Biochemist: Let's begin with the two chains. The target is glycerol dehydrogenase from a Clostridium species, and the stretch modelled may be only one domain of it.
Target sequence: MAGTSRPCSGSEHMISHSIDYILGGRAPHGIQVALGTIISLMLYKEDYSVIIDIYKRLEISLPKLTREEFLRVMDYAPETRKGRYTIFDTIDDKKVYEDIYEELSHMGIF
The binder is a 78-residue minibinder, the first parent sequence.
Starting binder sequence: PRRSFRRKFFSKLQIFLLFDFLFNFGEYLRESNGSTDDDLEKFIERADRFAENDDDFDDDEIEEINDMFWDFIDELLD

Here is the predicted structure of the unmutated complex.
């Protein structure tokens, strides 16, 4: 999928590519994938709290997106890998993206 | 201490996402610095191995993968 990525790319890469397309890039790919990984865990309804702590300890500075930027990125992300079934195909109500943004803002990430 | 986190058990999906992140973060560090230390190279190599071996892990293997992940994190935070 990505030219230099290892064989399995998922929603976290789709989010990074969407940041590139929609916003012109806001951080190096690895840092954008770090952000995409948290968002993906939230989409899969998996525990992300330990990962936040790891990022803090590693001093990873995630790019801050405004609400409008985030929503545009998430709307576009499925288009980065058309034709493949992904977590995005399970999303019926895009209110979930707003909920994710609010939680990330509450945690100080946005 | 090298193991500053209380080790949490991650499912296969969580581990896969975490190793994919760690692989890409490791590549970012390598590209930014122009060279790598041994810990970063070990990190990248381990992430590659997990990406290549998806789908066949039984419960014992998932437990081993969790241990390897936390050993990686302990080394990074050392």
């Amino acid at each position: 999928m990505a030219g230099t990525s290892r064989p399995c790319s998922g929603s976290e890469h789709m989010i990074s590519h969407s940041i590139d397309y929609i916003l012109g890039g806001r951080a190096p790919h690895g840092i954008q994938v770090a952000l995409g990984t948290i968002i993906s865990l939230m989409l899969y309804k998996e525990d992300y709290s330990v990962i936040i702590d790891i990022y803090k300890r590693l001093e990873i500075s995630l790019p801050k997106l405004t609400r409008e930027e985030f929503l545009r990125v998430m709307d576009y992300a499925p288009e980065t890998r058309k034709g493949r079934y992904t977590i995005f195909d399970t999303i019926d109500d895009k209110k979930v993206y707003e909920d994710i943004y609010e939680e990330l803002s509450h945690m100080g990430i946005f | 201490p090298r193991r500053s986190f209380r080790r949490k058990f991650f499912s296969k999906l969580q581990i896969f996402l975490l190793f994919d992140f760690l692989f890409n973060f490791g590549e970012y560090l390598r590209e930014s610095n122009g060279s790598t230390d041994d810990d970063l190279e070990k990190f990248i190599e381990r992430a590659d191995r997990f990406a290549e071996n998806d789908d066949d892990f039984d419960d014992d293997e998932i437990e081993e993968i969790n241990d390897m992940f936390w050993d990686f994190i302990d080394e990074l935070l050392d």
How does it sit?

Structural biologist: It is a small bundle of three helices. Helix 1 does most of the work: binder Leu17, Leu18, Phe21 and Phe25 lie against a greasy strip of the target that includes Leu41, Ile51, Ala34 and Ile60. Helix 3 adds Phe69, Trp70, Ile73, Leu76 and Leu77 around target Ile54 and Leu58. At one edge, binder Asp48 and Glu52 pair with target Arg6. Everything here, shapes and binding effects alike, is a structure model's reasonable guess, not a measurement.

Biochemist: The first trial makes two substitutions, F5I in the loop before helix 1 and N24S in helix 1. What happens?

Structural biologist: No clear predicted change, so the parent sequence stays. Ile5 still covers target Asp53, Ile54 and Arg57, as Phe5 did, and Ser24 keeps the contact with target Val33. Binder Phe23 and Asp48 lose touch with target Arg6. Probably one greasy side chain simply stands in for another at position 5.

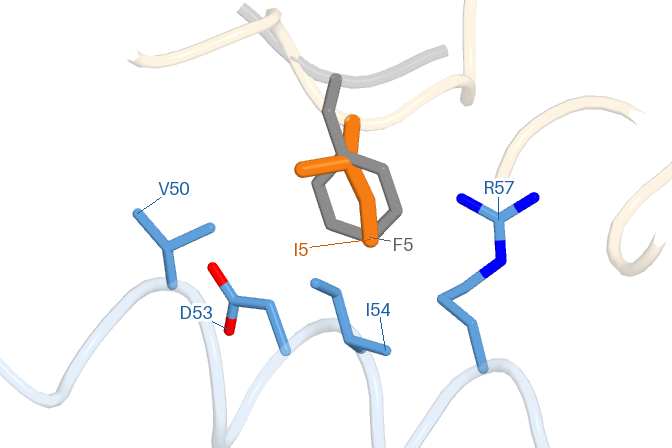
F5I in close-up, with the old side chain gray, the new one orange and target residues Val50, Asp53, Ile54 and Arg57 blue. In every panel, a dashed line is a polar contact in that particular model; the discussion ignores those that don't recur across predictions.

Biochemist: The next trial pairs N24S with K8R, in the same early loop.

Structural biologist: Again the prediction barely moves, and the parent sequence is kept. Lys8 rests on target Val50; Arg8 does too, and adds a salt bridge with target Asp47. Meanwhile the salt bridge from binder Asp48 to target Arg6 disappears. One charge pair gained and another lost may roughly cancel.

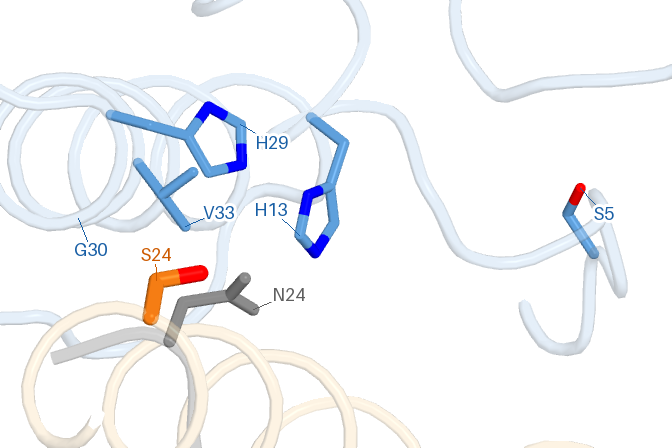
N24S in close-up, with target residues Ser5, His13, His29, Gly30 and Val33.

Biochemist: Now a single substitution near the end of helix 1, Y28R.

Structural biologist: A predicted loss, and the parent sequence stands. Tyr28 lies on target Pro28 and Ile31. The model does not place the arginine variant with confidence, so its new contacts can't be read. A likely reason is that a charged chain suits this proline and isoleucine surface less well than an aromatic ring.

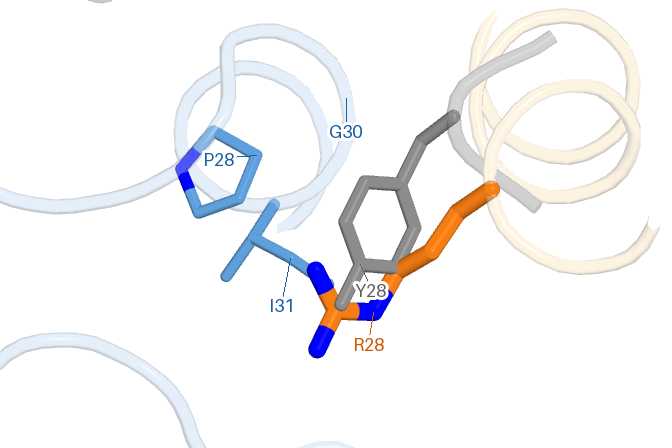
Y28R in close-up, with target residues Pro28, Gly30 and Ile31.

Biochemist: Two aromatic residues of helix 1 change together next: F23W and F25L.

Structural biologist: This is a predicted loss too, so neither is carried forward. In the parent, Phe23 touches target Arg6, while Phe25 covers target Ile31 and Ile60. The variant's pose is too uncertain to interpret. Leucine is smaller than phenylalanine and may fill the space at position 25 less well, but the trial can't separate the two substitutions.

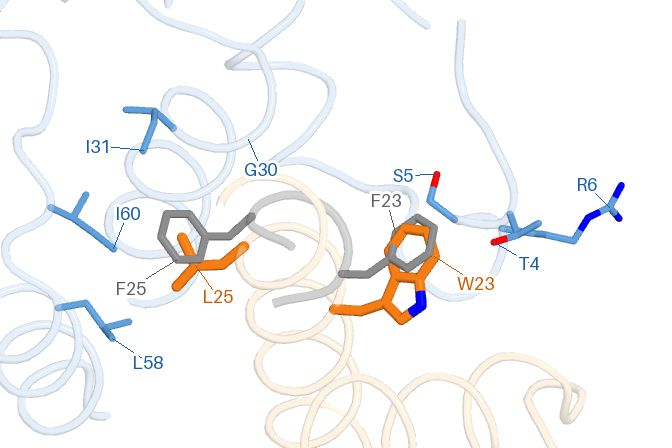
F23W and F25L in close-up, with target residues including Arg6, Ile31, Leu58 and Ile60.

Biochemist: What about F5I, F23I and N24S as a trio?

Structural biologist: No real predicted difference, and the parent sequence remains. Ile5 keeps Ile54 and Arg57 of the target but loses Asp53. Ile23 has no lasting target contact, whereas Ser24 holds Val33 and gains a hydrogen bond to target His13. Phe23 lies at the rim, so its contact with Arg6 may matter little.

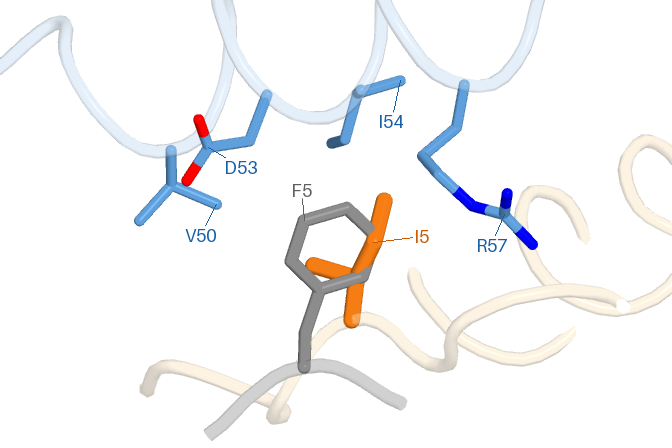
F5I in close-up, with target residues Val50, Asp53, Ile54 and Arg57.

Biochemist: Then F21Y alone, in the middle of helix 1. It adds just one hydroxyl.

Structural biologist: A predicted loss; the parent sequence keeps Phe21. That ring sits among target Ala34, Tyr55 and Ile60. The tyrosine variant has no trustworthy pose, but the plain inference is that a polar hydroxyl is unwelcome in such a greasy pocket.

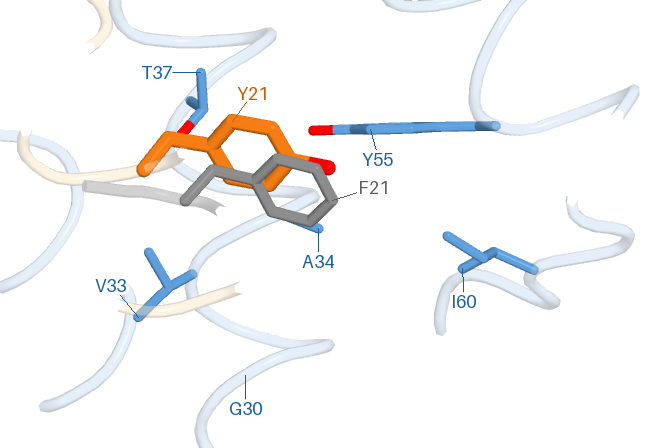
F21Y in close-up, with target residues including Val33, Ala34, Thr37, Tyr55 and Ile60.

Biochemist: The next trial combines D48K in helix 2 with F69I and W70F in helix 3.

Structural biologist: The model predicts a loss, and all three are dropped. Asp48 forms a salt bridge with target Arg6, Phe69 touches target Ile54, and Trp70 covers Val50 and Ile54. The new arrangement is not reliably placed. Lysine would put like charge near Arg6, which could hurt, though the shrunken aromatics are equally open to blame.

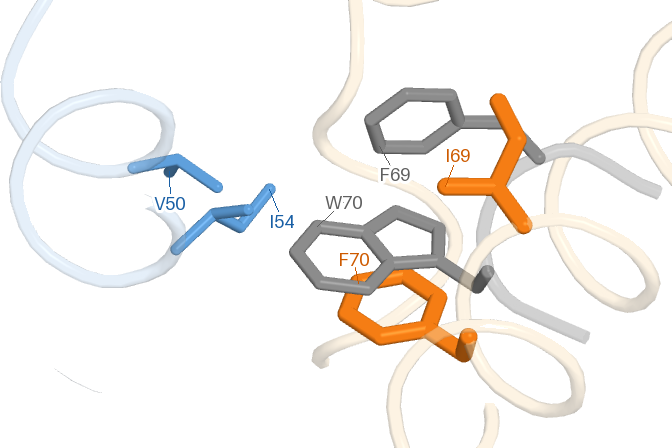
F69I and W70F in close-up, with target residues Val50 and Ile54.

Biochemist: Back to helix 1 for one substitution near its start, L13T.

Structural biologist: A predicted gain, so L13T joins the parent sequence. Leu13 touches only target Tyr44; Thr13 keeps that contact and reaches Glu46. Binder Gln14 also picks up target Leu41. The contacts to Arg6 from Phe23 and Asp48 vanish, evidently at no great predicted cost. A small side chain with a hydroxyl probably suits the mixed surface of a tyrosine and a glutamate better than leucine does.

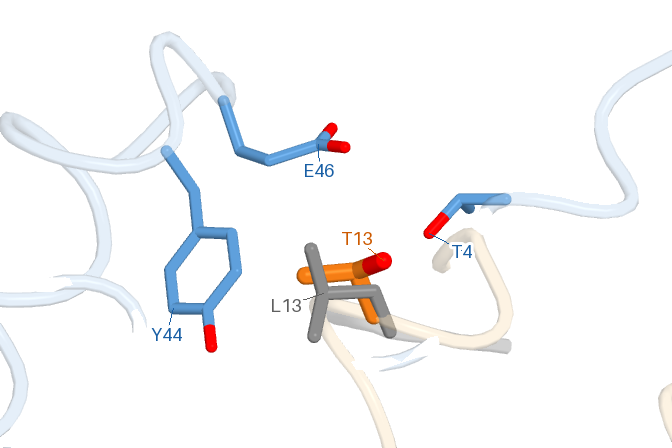
L13T in close-up, with target residues Thr4, Tyr44 and Glu46.

Biochemist: On that new parent, D20R and N24Q in helix 1 come with L76T in helix 3.

Structural biologist: A large predicted loss; none is kept. Asp20 lies against target Glu12, a like charge, yet swapping in the opposite charge does not rescue this combination. Asn24 touches Val33, and Leu76 touches Leu58. With no dependable pose, the cause stays open; a polar threonine facing Leu58 is one candidate.

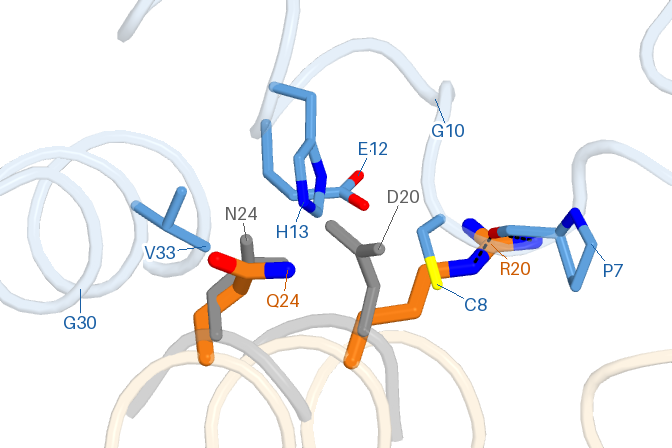
D20R and N24Q in close-up, with target residues including Glu12, His13, Gly30 and Val33.

Biochemist: Position 24 again, this time by itself: N24I.

Structural biologist: A predicted loss, and asparagine stays. Oddly, Ile24 touches more than Asn24 did: target His13 and His29 as well as Val33. Elsewhere, binder Phe21 lets go of Ile60. Added contact isn't always useful contact; a purely greasy chain beside two histidines probably wastes their polar character.

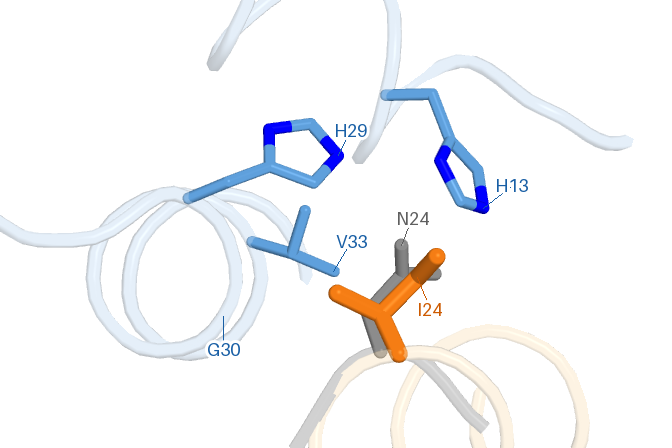
N24I in close-up, with target residues His13, His29, Gly30 and Val33.

Biochemist: The next trial spreads out: K8A in the loop, L17I in helix 1 and L77W near the end of helix 3.

Structural biologist: The prediction is a loss, so the parent sequence is unchanged. The contacts hardly explain it. Ala8 still meets target Val50, Ile17 still meets Ser40, Leu41 and Tyr44, and Trp77 still meets Arg57 and Leu58. Only Phe21's contact with Ile60 goes missing, and no single substitution can be held responsible.

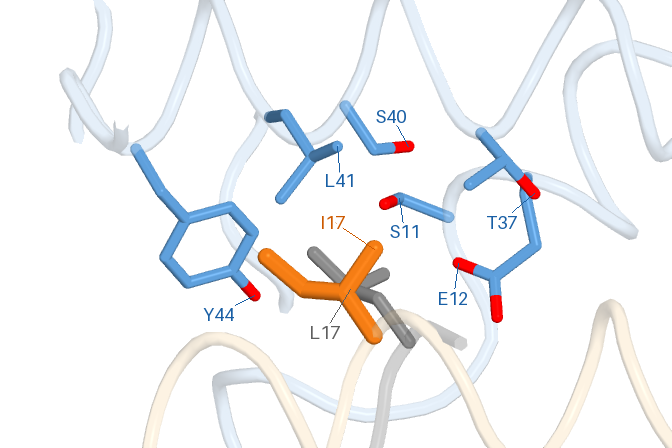
L17I in close-up, with target residues including Glu12, Ser40, Leu41 and Tyr44.

Biochemist: D20Y and F69I together?

Structural biologist: Another predicted loss, with neither retained. Tyr20 still lies on target Glu12, as Asp20 did, but Ile69 has no steady contact where Phe69 touches Ile54. Binder Leu76 also leaves Leu58. The weakened helix 3 side may account for the result, although D20Y can't be cleared.

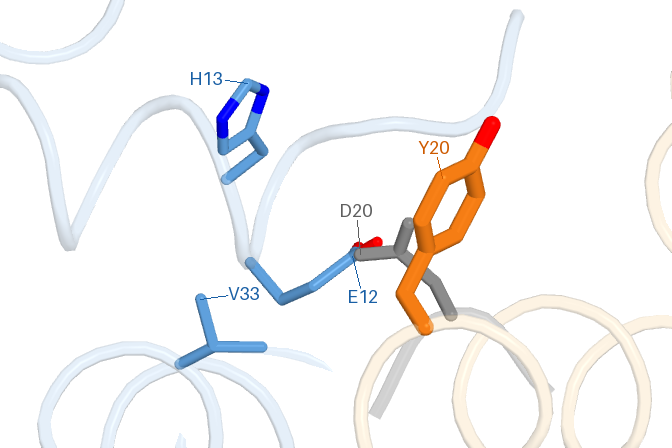
D20Y in close-up, with target residues Glu12, His13 and Val33.

Biochemist: Next come D20S and F25Y in helix 1, with D38P in helix 2.

Structural biologist: A large predicted gain, and all three enter the parent sequence. Ser20 still touches target Glu12 and now hydrogen-bonds to Glu12 and His13. Tyr25 keeps Ile31 and Ile60 and adds Leu58. Residue 38 touches no target residue before or after. Removing a negative charge beside Glu12 while keeping a polar group is a sensible explanation, but the three substitutions are not separated.

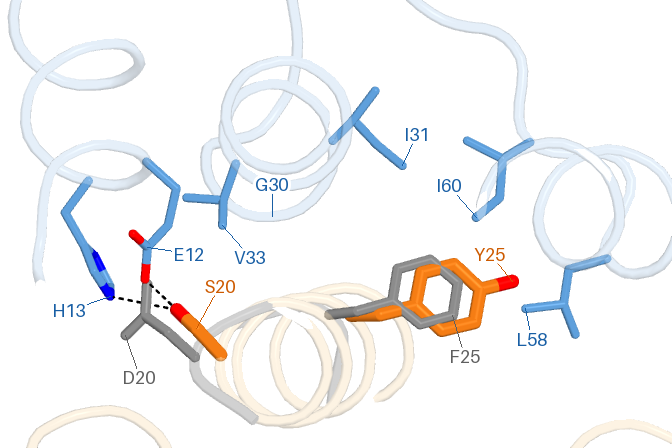
D20S and F25Y in close-up, with target residues including Glu12, His13, Ile31, Leu58 and Ile60.

Biochemist: From there, S20A, N24S and L76I.

Structural biologist: A predicted loss; the parent keeps Ser20, Asn24 and Leu76. Ala20 still touches target Glu12 but gives up the hydrogen bonds to Glu12 and His13. Ser24 bonds to His13 where Asn24 bonds to His29, and Ile76 still meets Leu58. The missing hydroxyl at position 20 is the likeliest reason, though not an isolated one.

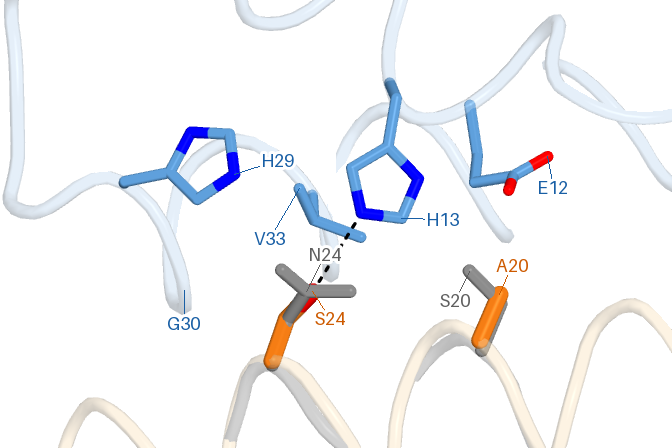
S20A and N24S in close-up, with target residues Glu12, His13, His29, Gly30 and Val33.

Biochemist: Now K12Q at the start of helix 1, with I73L in helix 3.

Structural biologist: A predicted gain, and both are carried forward. Lys12 sits near target Arg6, positive beside positive; Gln12 has only slight contact there. Leu73 meets target Ile54 just as Ile73 did. Binder Asp54 now reaches Cys8 and Ser9, while Trp70 loses Val50 and Ile54. Easing the charge clash near Arg6 may help, but the pair was tried only together.

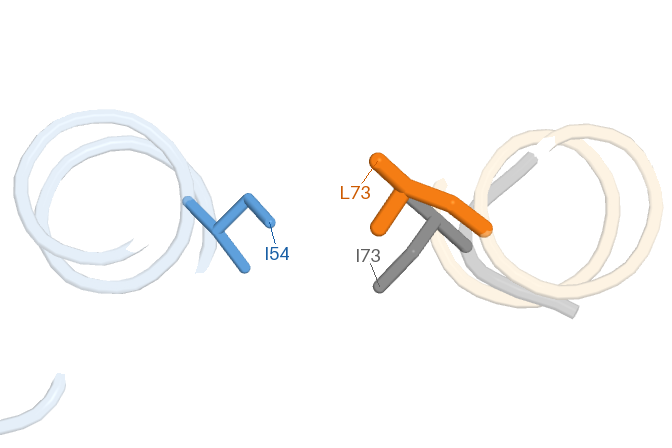
I73L in close-up, with target residue Ile54.

Biochemist: F21Y returns on this parent, accompanied by L76I.

Structural biologist: A large predicted loss, so both are left out. Phe21 now sits deep among target Ala34, Thr37, Ile51, Ile54, Tyr55, Leu58 and Ile60. The variant's pose is unclear, but a hydroxyl in that mostly greasy setting is again the simplest suspect. Leu76, which touches Leu58, changed too.

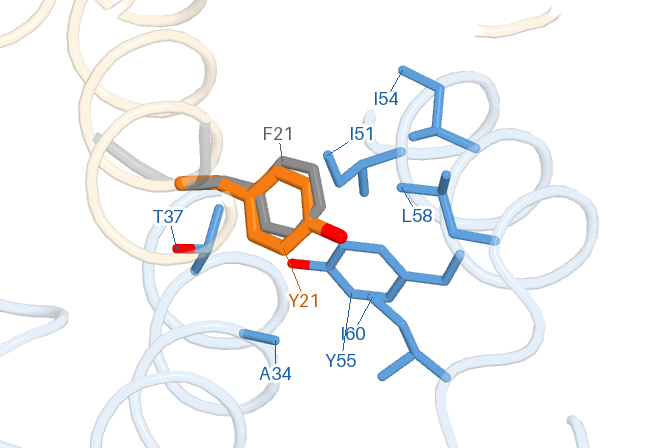
F21Y in close-up, with target residues including Ala34, Ile51, Ile54, Tyr55, Leu58 and Ile60.

Biochemist: And Q14N and N24M in helix 1, with D54Y in the loop before helix 3?

Structural biologist: A large predicted loss, and the parent sequence stands. Gln14 hydrogen-bonds to the backbone of target Asp47, Asn24 bonds to His13, and Asp54 bonds to Ser9 and forms a salt bridge with Arg84. The variant isn't confidently posed. Losing the negative charge facing Arg84 is a plausible reason, but all three positions held polar contacts.

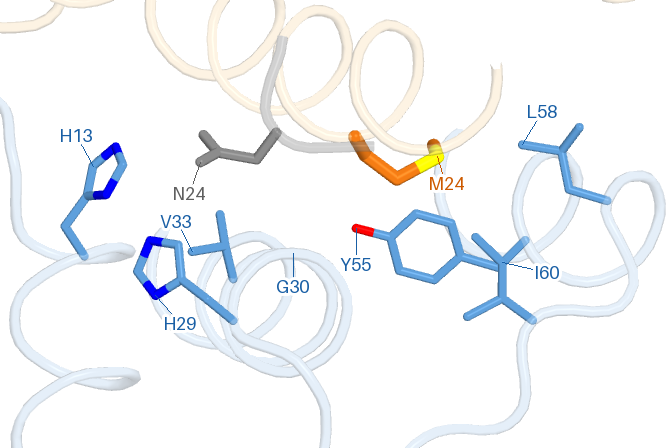
N24M laid onto the earlier design's pose, with target residues including His13, His29, Val33 and Leu58.

Biochemist: So which sequence finishes best?

Structural biologist: The parent that gained K12Q and I73L. It also carries L13T, D20S, F25Y and D38P, and it shows a large predicted gain over the starting design.
Final binder sequence: PRRSFRRKFFSQTQIFLLFSFLFNYGEYLRESNGSTDPDLEKFIERADRFAENDDDFDDDEIEEINDMFWDFLDELLD

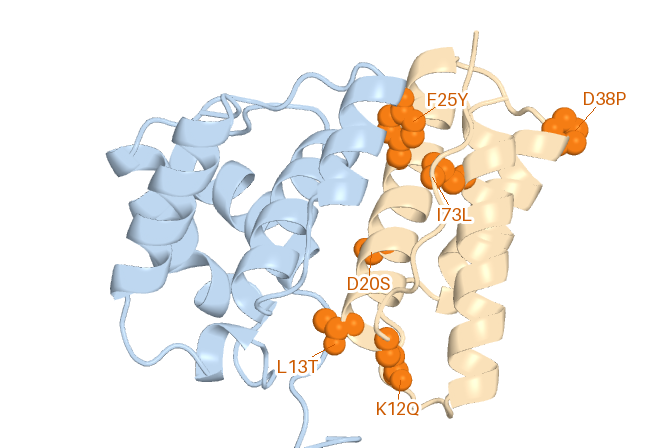
The whole final complex, with the target pale blue, the binder pale orange and the side chains that differ from the start shown as orange spheres.

Biochemist: What does this target want from a binder, then?

Structural biologist: The predictions favor a greasy core on helix 1 with polar residues around it. Position 21 wants phenylalanine: tyrosine loses alone and again in company. Position 25 accepts tyrosine within a winning set, so a hydroxyl is tolerable there. Position 28 favors tyrosine over arginine.

Beside target Glu12 and His13, position 20 seems to want a small polar side chain. Serine appears in a large gain, while arginine, tyrosine and alanine appear only in losing combinations. Position 24 favors asparagine, with serine often tolerated; isoleucine loses on its own. Threonine at position 13 is the clearest single improvement.

Near target Arg6, Ser9 and Arg84, the acidic loop around binder Glu52 and Asp54 looks worth keeping, and added positive charge looks unwise. On helix 3, greasy residues facing Ile54 and Leu58 seem right, with Phe69 and Leu76 best left alone, though their replacements were never tested singly. Above all, avoid polar groups in the pocket around position 21, and don't assume that more contact means a better predicted binder.